# Changing a minibinder against a hydrogenase maturation protease

Our target is a hydrogenase maturation protease from Pseudomonadota.

Target sequence: MPLPPVLVLACGNPSRGDDALGPLLLERLQNWLDGAGLAAGFELIGDFQLQIEHALDLVGRHLVLFIDAGEQTAAPYVFRQARAAGAGAASPSTHALSPEAVLAVLPRIDHEAPPPAFVLCVRGESFALGEGLSAAASSHADAAFELLQFLCRAAERDVWLTRLGAGE

Starting binder: MELTREQRIEIWRLLQKLIKETGLSRREIRKKFKEIFKKMGLSYDEGLIELLVELVERMKERKARKRR

Here is the predicted structure of the unmutated complex.
Amino acid sequence: MPLPPVLVLACGNPSRGDDALGPLLLERLQNWLDGAGLAAGFELIGDFQLQIEHALDLVGRHLVLFIDAGEQTAAPYVFRQARAAGAGAASPSTHALSPEAVLAVLPRIDHEAPPPAFVLCVRGESFALGEGLSAAASSHADAAFELLQFLCRAAERDVWLTRLGAGE
Amino acid sequence: MELTREQRIEIWRLLQKLIKETGLSRREIRKKFKEIFKKMGLSYDEGLIELLVELVERMKERKARKRR
Repeated sequence: MPLPPVLVLACGNPSRGDDALGPLLLERLQNWLDGAGLAAGFELIGDFQLQIEHALDLVGRHLVLFIDAGEQTAAPYVFRQARAAGAGAASPSTHALSPEAVLAVLPRIDHEAPPPAFVLCVRGESFALGEGLSAAASSHADAAFELLQFLCRAAERDVWLTRLGAGE
Repeated sequence: MELTREQRIEIWRLLQKLIKETGLSRREIRKKFKEIFKKMGLSYDEGLIELLVELVERMKERKARKRR
């Protein structure tokens, strides 16, 4: 089976309020890709948070998109490029891996440069356990989904680069 | 340490093989990575070996969760 050239990796805990944004967008995207006949070009992976083994999912990809939610992200979302981190990019006191940290694993296990990688971080308002998605986050997700549809219709690095800063 | 393309491919193949194998302990997985480094004439890079072991262990755990 050929490897889908685009990886979309969404993180979030659907039981913690607006942290459901990542999983929600991933589910919406899967349904839309199927209906649009684009699904063969994409692999969609969900998890509660980034893990070191996600680096293995990046090998051989043409493009990578990370999706998550952020309480301090500008509304409705921020779309940015991610590059492999050097040592010390994340605080030692945090347990969560960043997209940059996952990308930094690749040079140690693969001879190819890391794939072009981008981050879509959607603004969330409340992340309390047991809460549903806030109305504001639902609105932010709608805006982010319009960007996702554009990106996936034209899944090329140079096209994605033209959208850096979208949503601001 | 800088690995050649051929060395990286060989290590990658071993990693994929070990992810699929059952019944190996963490110590046995580490030993197999140490053996391939030795066969290639490479200095032991303990950090890289531990990263490779961790990747195998984590992927095995992920596959086990998906089979439930």

Every structure and binding effect here comes from computation, not from measurement.

## R8K

We begin in the binder's first helix, where R8 hydrogen-bonds to the backbone of target P107 and D110 and rests against H111. With lysine there, the mutant is predicted to bind more tightly. K8 keeps those contacts and adds packing against D110, so perhaps the slimmer side chain fits better. This mutant becomes the template, the best design so far, on which we build.

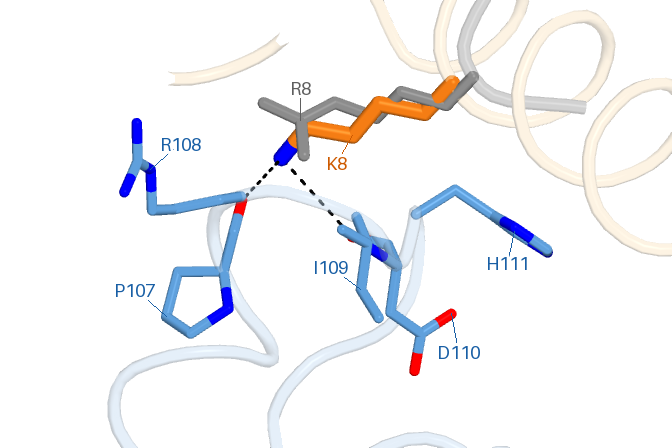
R8K beside target P107, D110 and H111, with the old side chain gray, the new one orange and target residues blue. Each close-up shows one of several predicted models, with close polar atoms joined by dashes; only those that persist from model to model count as bonds in the text.

## L48K+R58E

In the binder's third helix, L48 leans on target R108, while R58 hydrogen-bonds to target Q51 and forms a salt bridge with E53. The modelled interface deteriorates sharply, and no reliable binding arrangement emerges. A glutamate facing E53 would plausibly be repelled, though we cannot separate the two changes. The template stays.

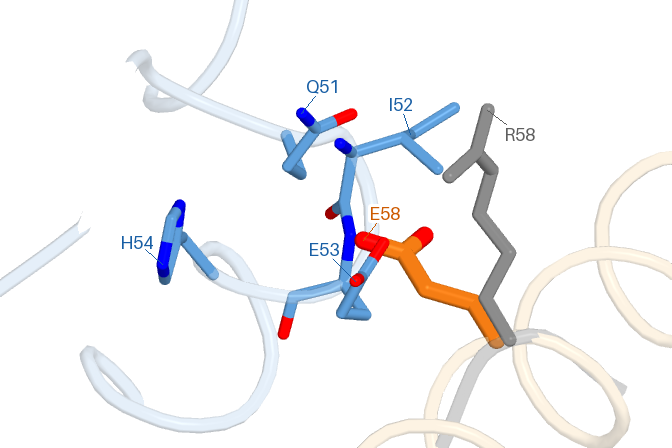
R58E overlaid on the template's pose, near target Q51, I52 and E53.

## K66R

Near the end of that helix, binder K66 has no lasting contact with the target. Predicted binding is essentially unchanged. The arginine only grazes target I45 and G46, probably too lightly to matter, and we keep lysine.

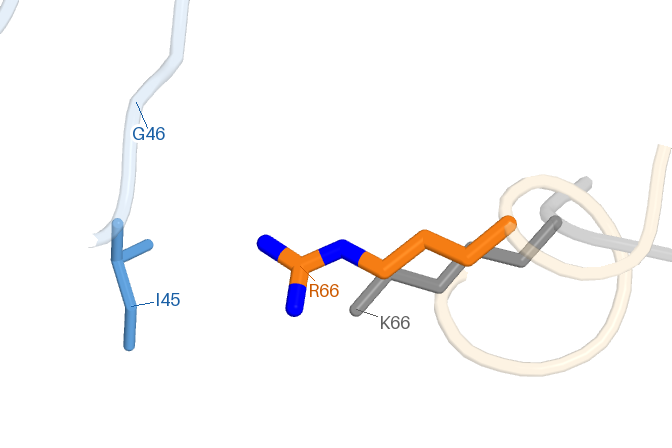
K66R with target I45 and G46.

## L15M+L52Y

Binder L15, in the first helix, sits against target L56, and binder L52, in the third, just brushes target I109. This pair is expected to help greatly, and it joins the template.

Y52 hydrogen-bonds to the backbone of target R108 and lies against I109. M15 only skims target L56 and I109, and binder L55 loses its contact with I109. Tyrosine offers both a broad ring and a hydroxyl, which makes it a tempting explanation, but neither change is tested alone.

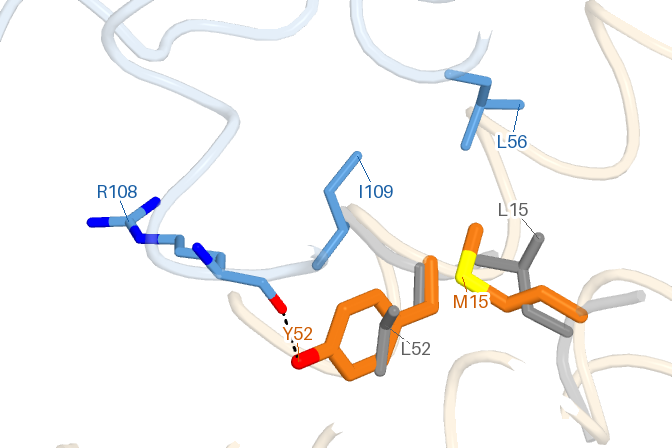
L15M+L52Y among target L56, R108 and I109.

## L55M

Binder L55, in the third helix, covers the hydrophobic target residues I52 and L56. The mutant is predicted to bind more weakly, so leucine stays. Methionine keeps both partners and reaches target I109, and binder M15 settles against L56 and I109, but binder R58 loses target I52. Added contact is evidently no guarantee; leucine's branched, less flexible shape may suit this spot better.

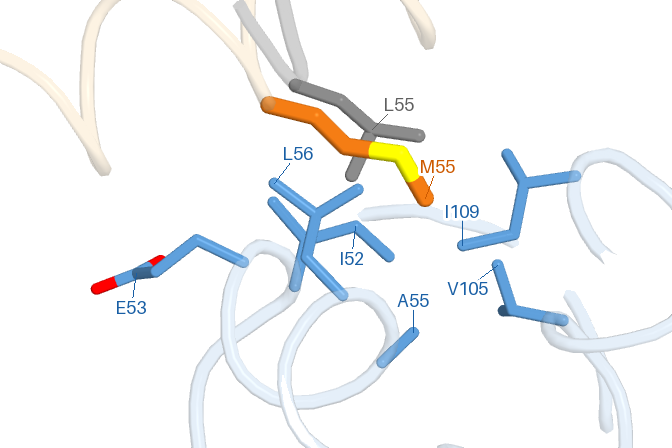
L55M with target I52, L56, V105 and I109.

## E61A

Further along, binder E61 makes no steady contact with the target. Trimming it to alanine leaves the modelled interface about as good as before. A61 finds no partner either, and we do not carry it forward.

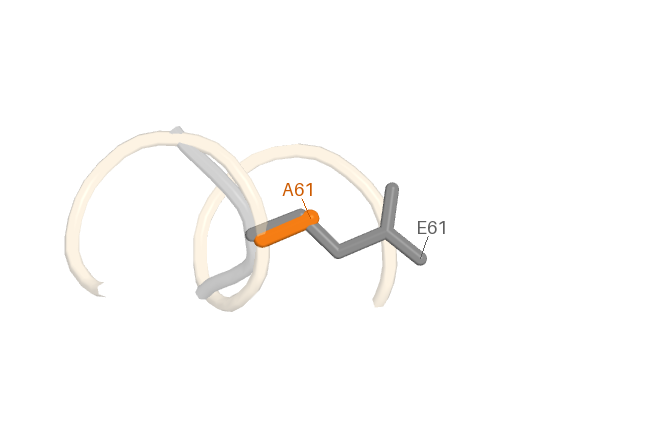
E61A, with no target residue near enough to draw.

## L3F+L48I

Both binder leucines meet target R108: L3 faintly, from a loop, and L48 more fully. Together the changes are expected to hurt badly, and the template stands. F3 has no stable contact and I48 only grazes R108. Binder R5 also loses target H111, although L55 regains target I109. Looser packing around R108 may be the cause, through either change.

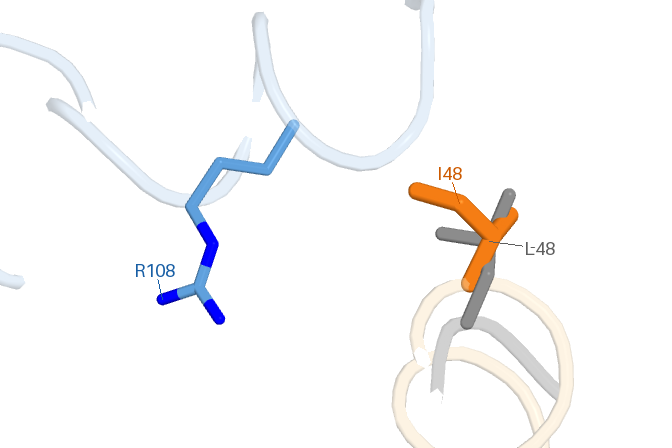
L48I beside target R108.

## M15I+Y52L

Binder M15 skims target L56 and I109, while Y52 bonds to the target's R108 backbone and lies against I109. Here the modelled interface deteriorates, and we keep neither change. L52 makes no hydrogen bond and scarcely reaches I109. Binder I15 and L55 now press on I109, and K8 on target D110, but that apparently cannot replace what the tyrosine provides.

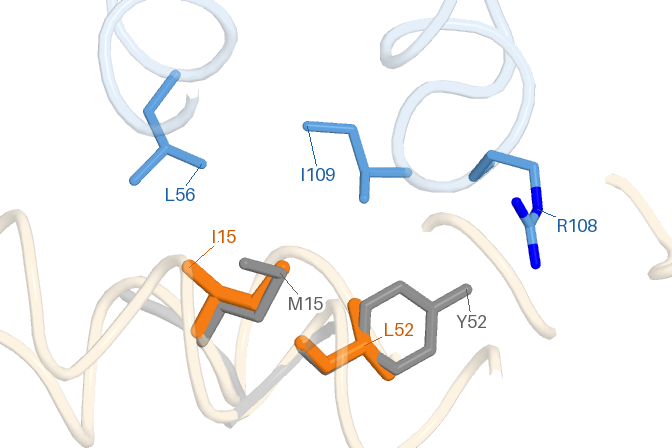
M15I+Y52L with target L56, R108 and I109.

## R5K+M15I

In the first helix, binder R5 rests on target H111 and forms a salt bridge with E112; M15 lightly meets target L56 and I109. We get much weaker predicted binding, with no trustworthy pose from which to read contacts. The shorter lysine may miss E112, but isoleucine could share the blame. The template is unchanged.

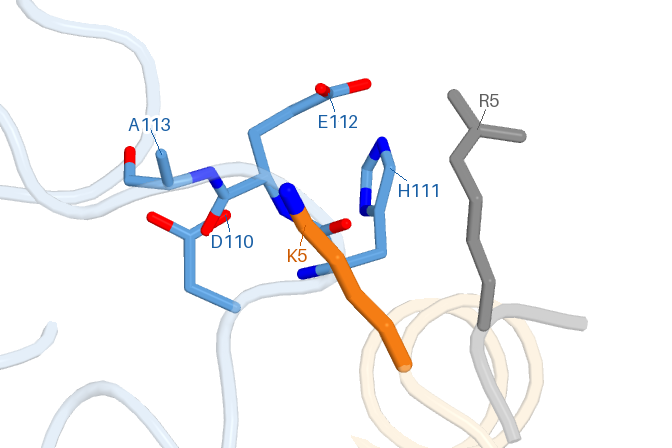
R5K overlaid on the template's pose, near target H111 and E112.

## L51D+Y52I

Binder L51, in the third helix, contacts target I52 and R108, and its neighbor Y52 engages target R108 and I109. These changes are expected to hurt severely, and both are dropped. The binder no longer has a convincing placement. Putting a charge against a hydrophobic surface is probably costly, and isoleucine has no hydroxyl to offer the R108 backbone.

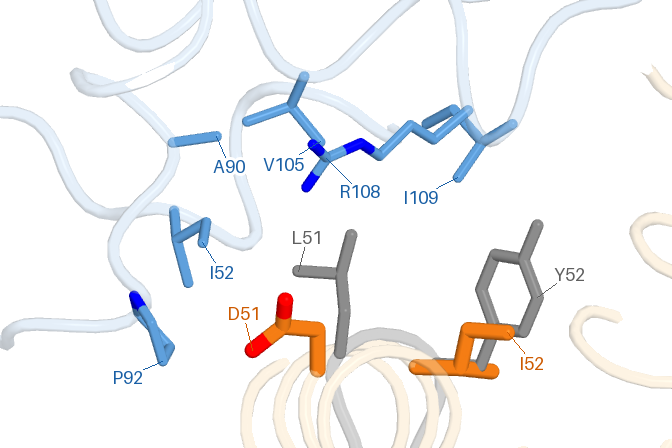
L51D+Y52I overlaid on the template's pose, with target I52, V105, R108 and I109.

## R5K+I9E

Binder R5 and I9, a helical turn apart, both touch target H111, and R5 also pairs with target E112. This mutant is predicted to bind more weakly, so we set it aside. Both new residues still touch H111, and binder K8 gains packing and a backbone hydrogen bond at target D110, but the E112 salt bridge is gone. That loss could explain why both R5K mutants suffer, although neither isolates it.

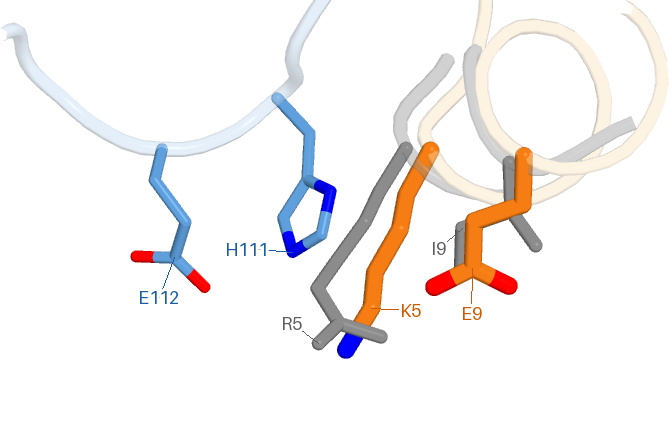
R5K+I9E beside target H111 and E112.

## Y52R+K66L

Binder Y52 holds the target's R108 backbone and I109, while K66, in this template, brushes target I45. The modelled interface deteriorates greatly, and the template stays.

R52 keeps I109 and forms a salt bridge with target D110, but lacks the backbone bond; L66 has no steady partner. The pose shifts, with binder R5 and K8 losing target H111 and K8 losing its bond to P107. The new salt bridge may come at the price of the first helix's fit.

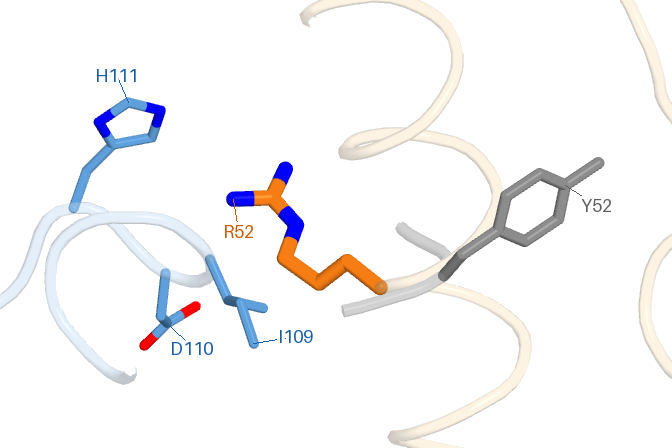
Y52R near target I109, D110 and H111, with the old binder overlaid on the new pose.

## L42S

Binder L42 lies in a loop, without steady target contact. Serine is expected to hurt, and we keep leucine. S42 has no partner either, so contacts do not explain this result; perhaps leucine supports the binder's own fold.

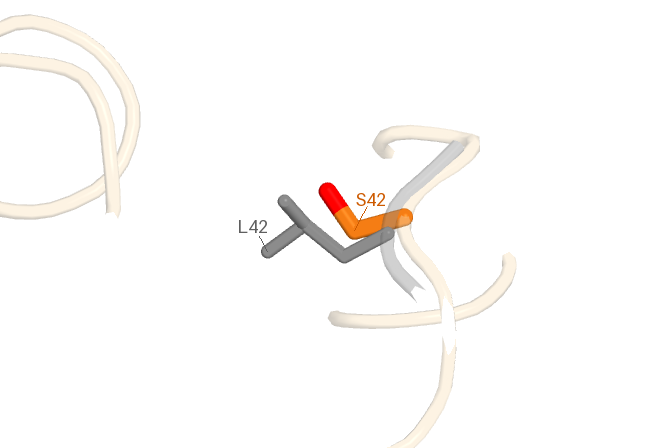
L42S, with no target residue close enough to show.

## W12L

From the first helix, binder W12 spans target L56 and V59. Predicted binding weakens with leucine, so tryptophan remains. L12 only skims target L56, V59, I109 and D110. Elsewhere, binder R5, L55 and R58 lose their respective contacts with target E112, L56 and I52, suggesting that the large ring helps seat both helices.

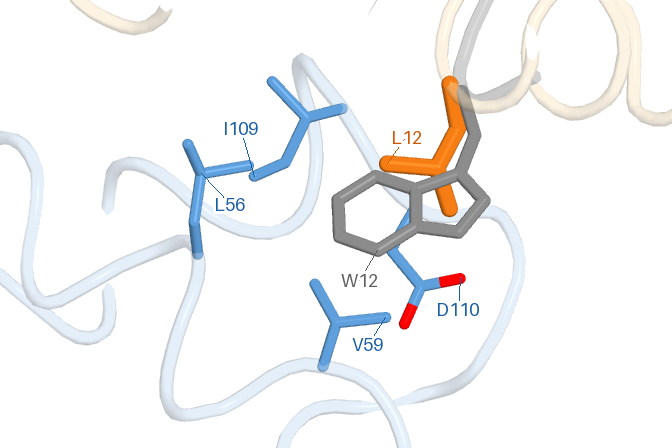
W12L with target L56, V59, I109 and D110.

## L48Q+R58E

We return to binder L48, against target R108, and binder R58, which engages target Q51, I52 and E53. The mutant is predicted to bind far more weakly, has no dependable pose, and is discarded. Both R58E mutants fit the idea of repulsion from E53, but both also replace L48 with something polar.

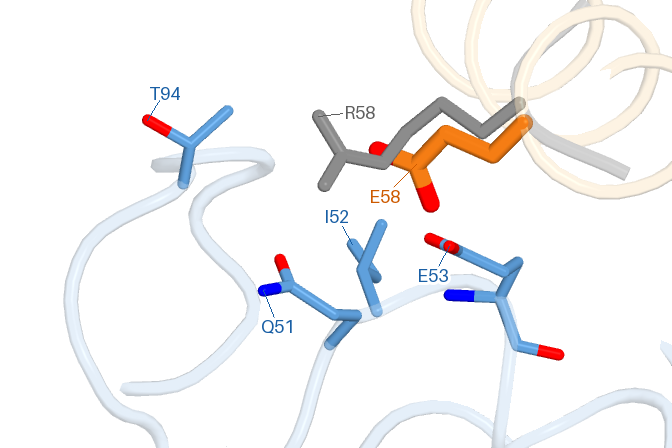
R58E superimposed on the template's pose, with target Q51, I52 and E53.

## L51T

Binder L51 nestles against target I52 and R108. With threonine, the modelled interface deteriorates, and we retain leucine. T51 keeps only a faint contact with R108, and binder R58 also loses target I52, though M15 gains packing on target I109. Threonine is probably too short and polar for this surface.

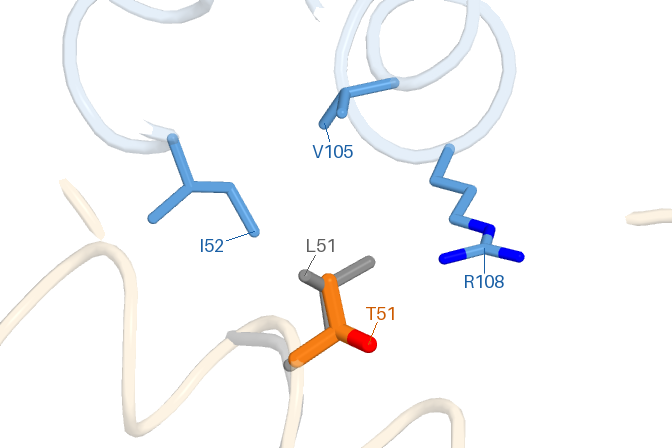
L51T near target I52, V105 and R108.

## K66R

Now K66R appears on the current template, where the binder's lysine grazes target I45. It makes no appreciable difference to predicted binding, and lysine stays. R66 does hydrogen-bond to the backbone of target G46, but a bond so near the binder's end may be worth little.

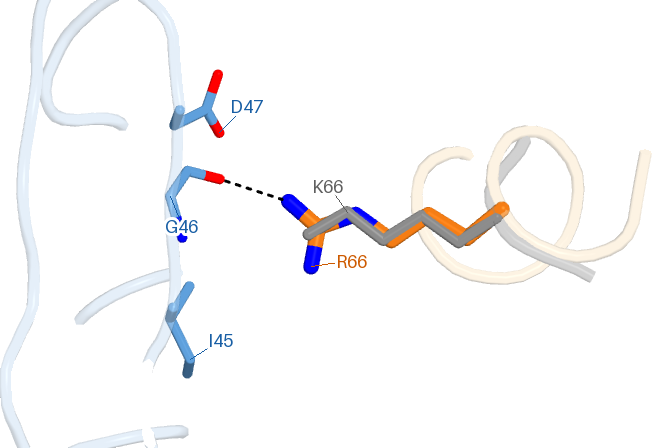
K66R beside target I45, G46 and D47.

## L51I+R62S

Binder L51 meets target I52 and R108, and R62, further along the third helix, forms a salt bridge with target D57. The pair is expected to hurt a great deal, leaving no credible pose, and is not kept. Serine cannot make that salt bridge, and isoleucine's branching may fit poorly; either could be responsible.

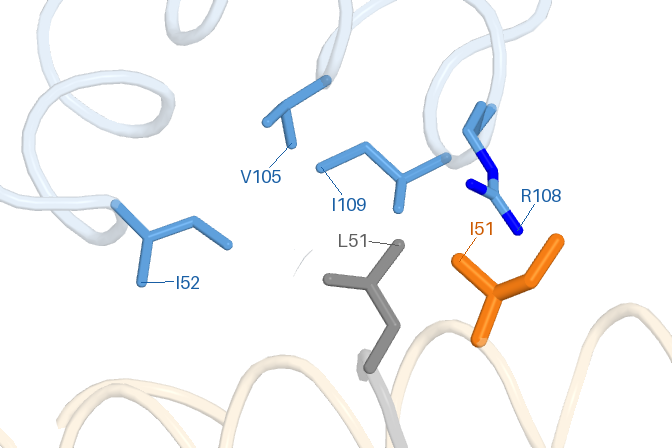
L51I with target I52, V105, R108 and I109.

## R8K+L15M+L52Y

The best design overall carries these three changes. It is predicted to bind far more tightly than the starting binder, and its interface is modelled with confidence.

Final sequence: MELTREQKIEIWRLMQKLIKETGLSRREIRKKFKEIFKKMGLSYDEGLIELYVELVERMKERKARKRR

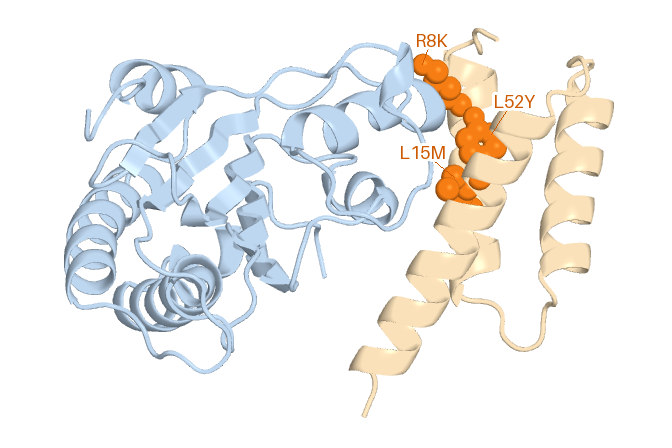
The final complex, with the target pale blue, the binder pale orange and side chains that differ from the start as orange spheres.

So what does this target want? Along its I52, L56 and V59 surface and beside R108, the predictions favor substantial hydrophobic side chains on the binder: tryptophan at 12 and leucine at 51 and 55, each supported by a single change. Binder L48 and the untested M59 extend that surface.

Along target residues 107 to 112, they favor binder K8 and Y52 hydrogen-bonding to the backbone, with I9 against H111 and R5 paired with E112. Remember that Y52 arrives together with M15. Opposite target E53 and D57, they favor keeping binder R58 and R62, though that evidence also comes from paired changes.

The changes tried at binder positions 61 and 66 make little difference. What the predictions advise against is shrinking the hydrophobic residues or making them polar, facing an acidic target residue with another acid, giving up Y52, and assuming that a residue without target contacts, such as binder L42, is free to change.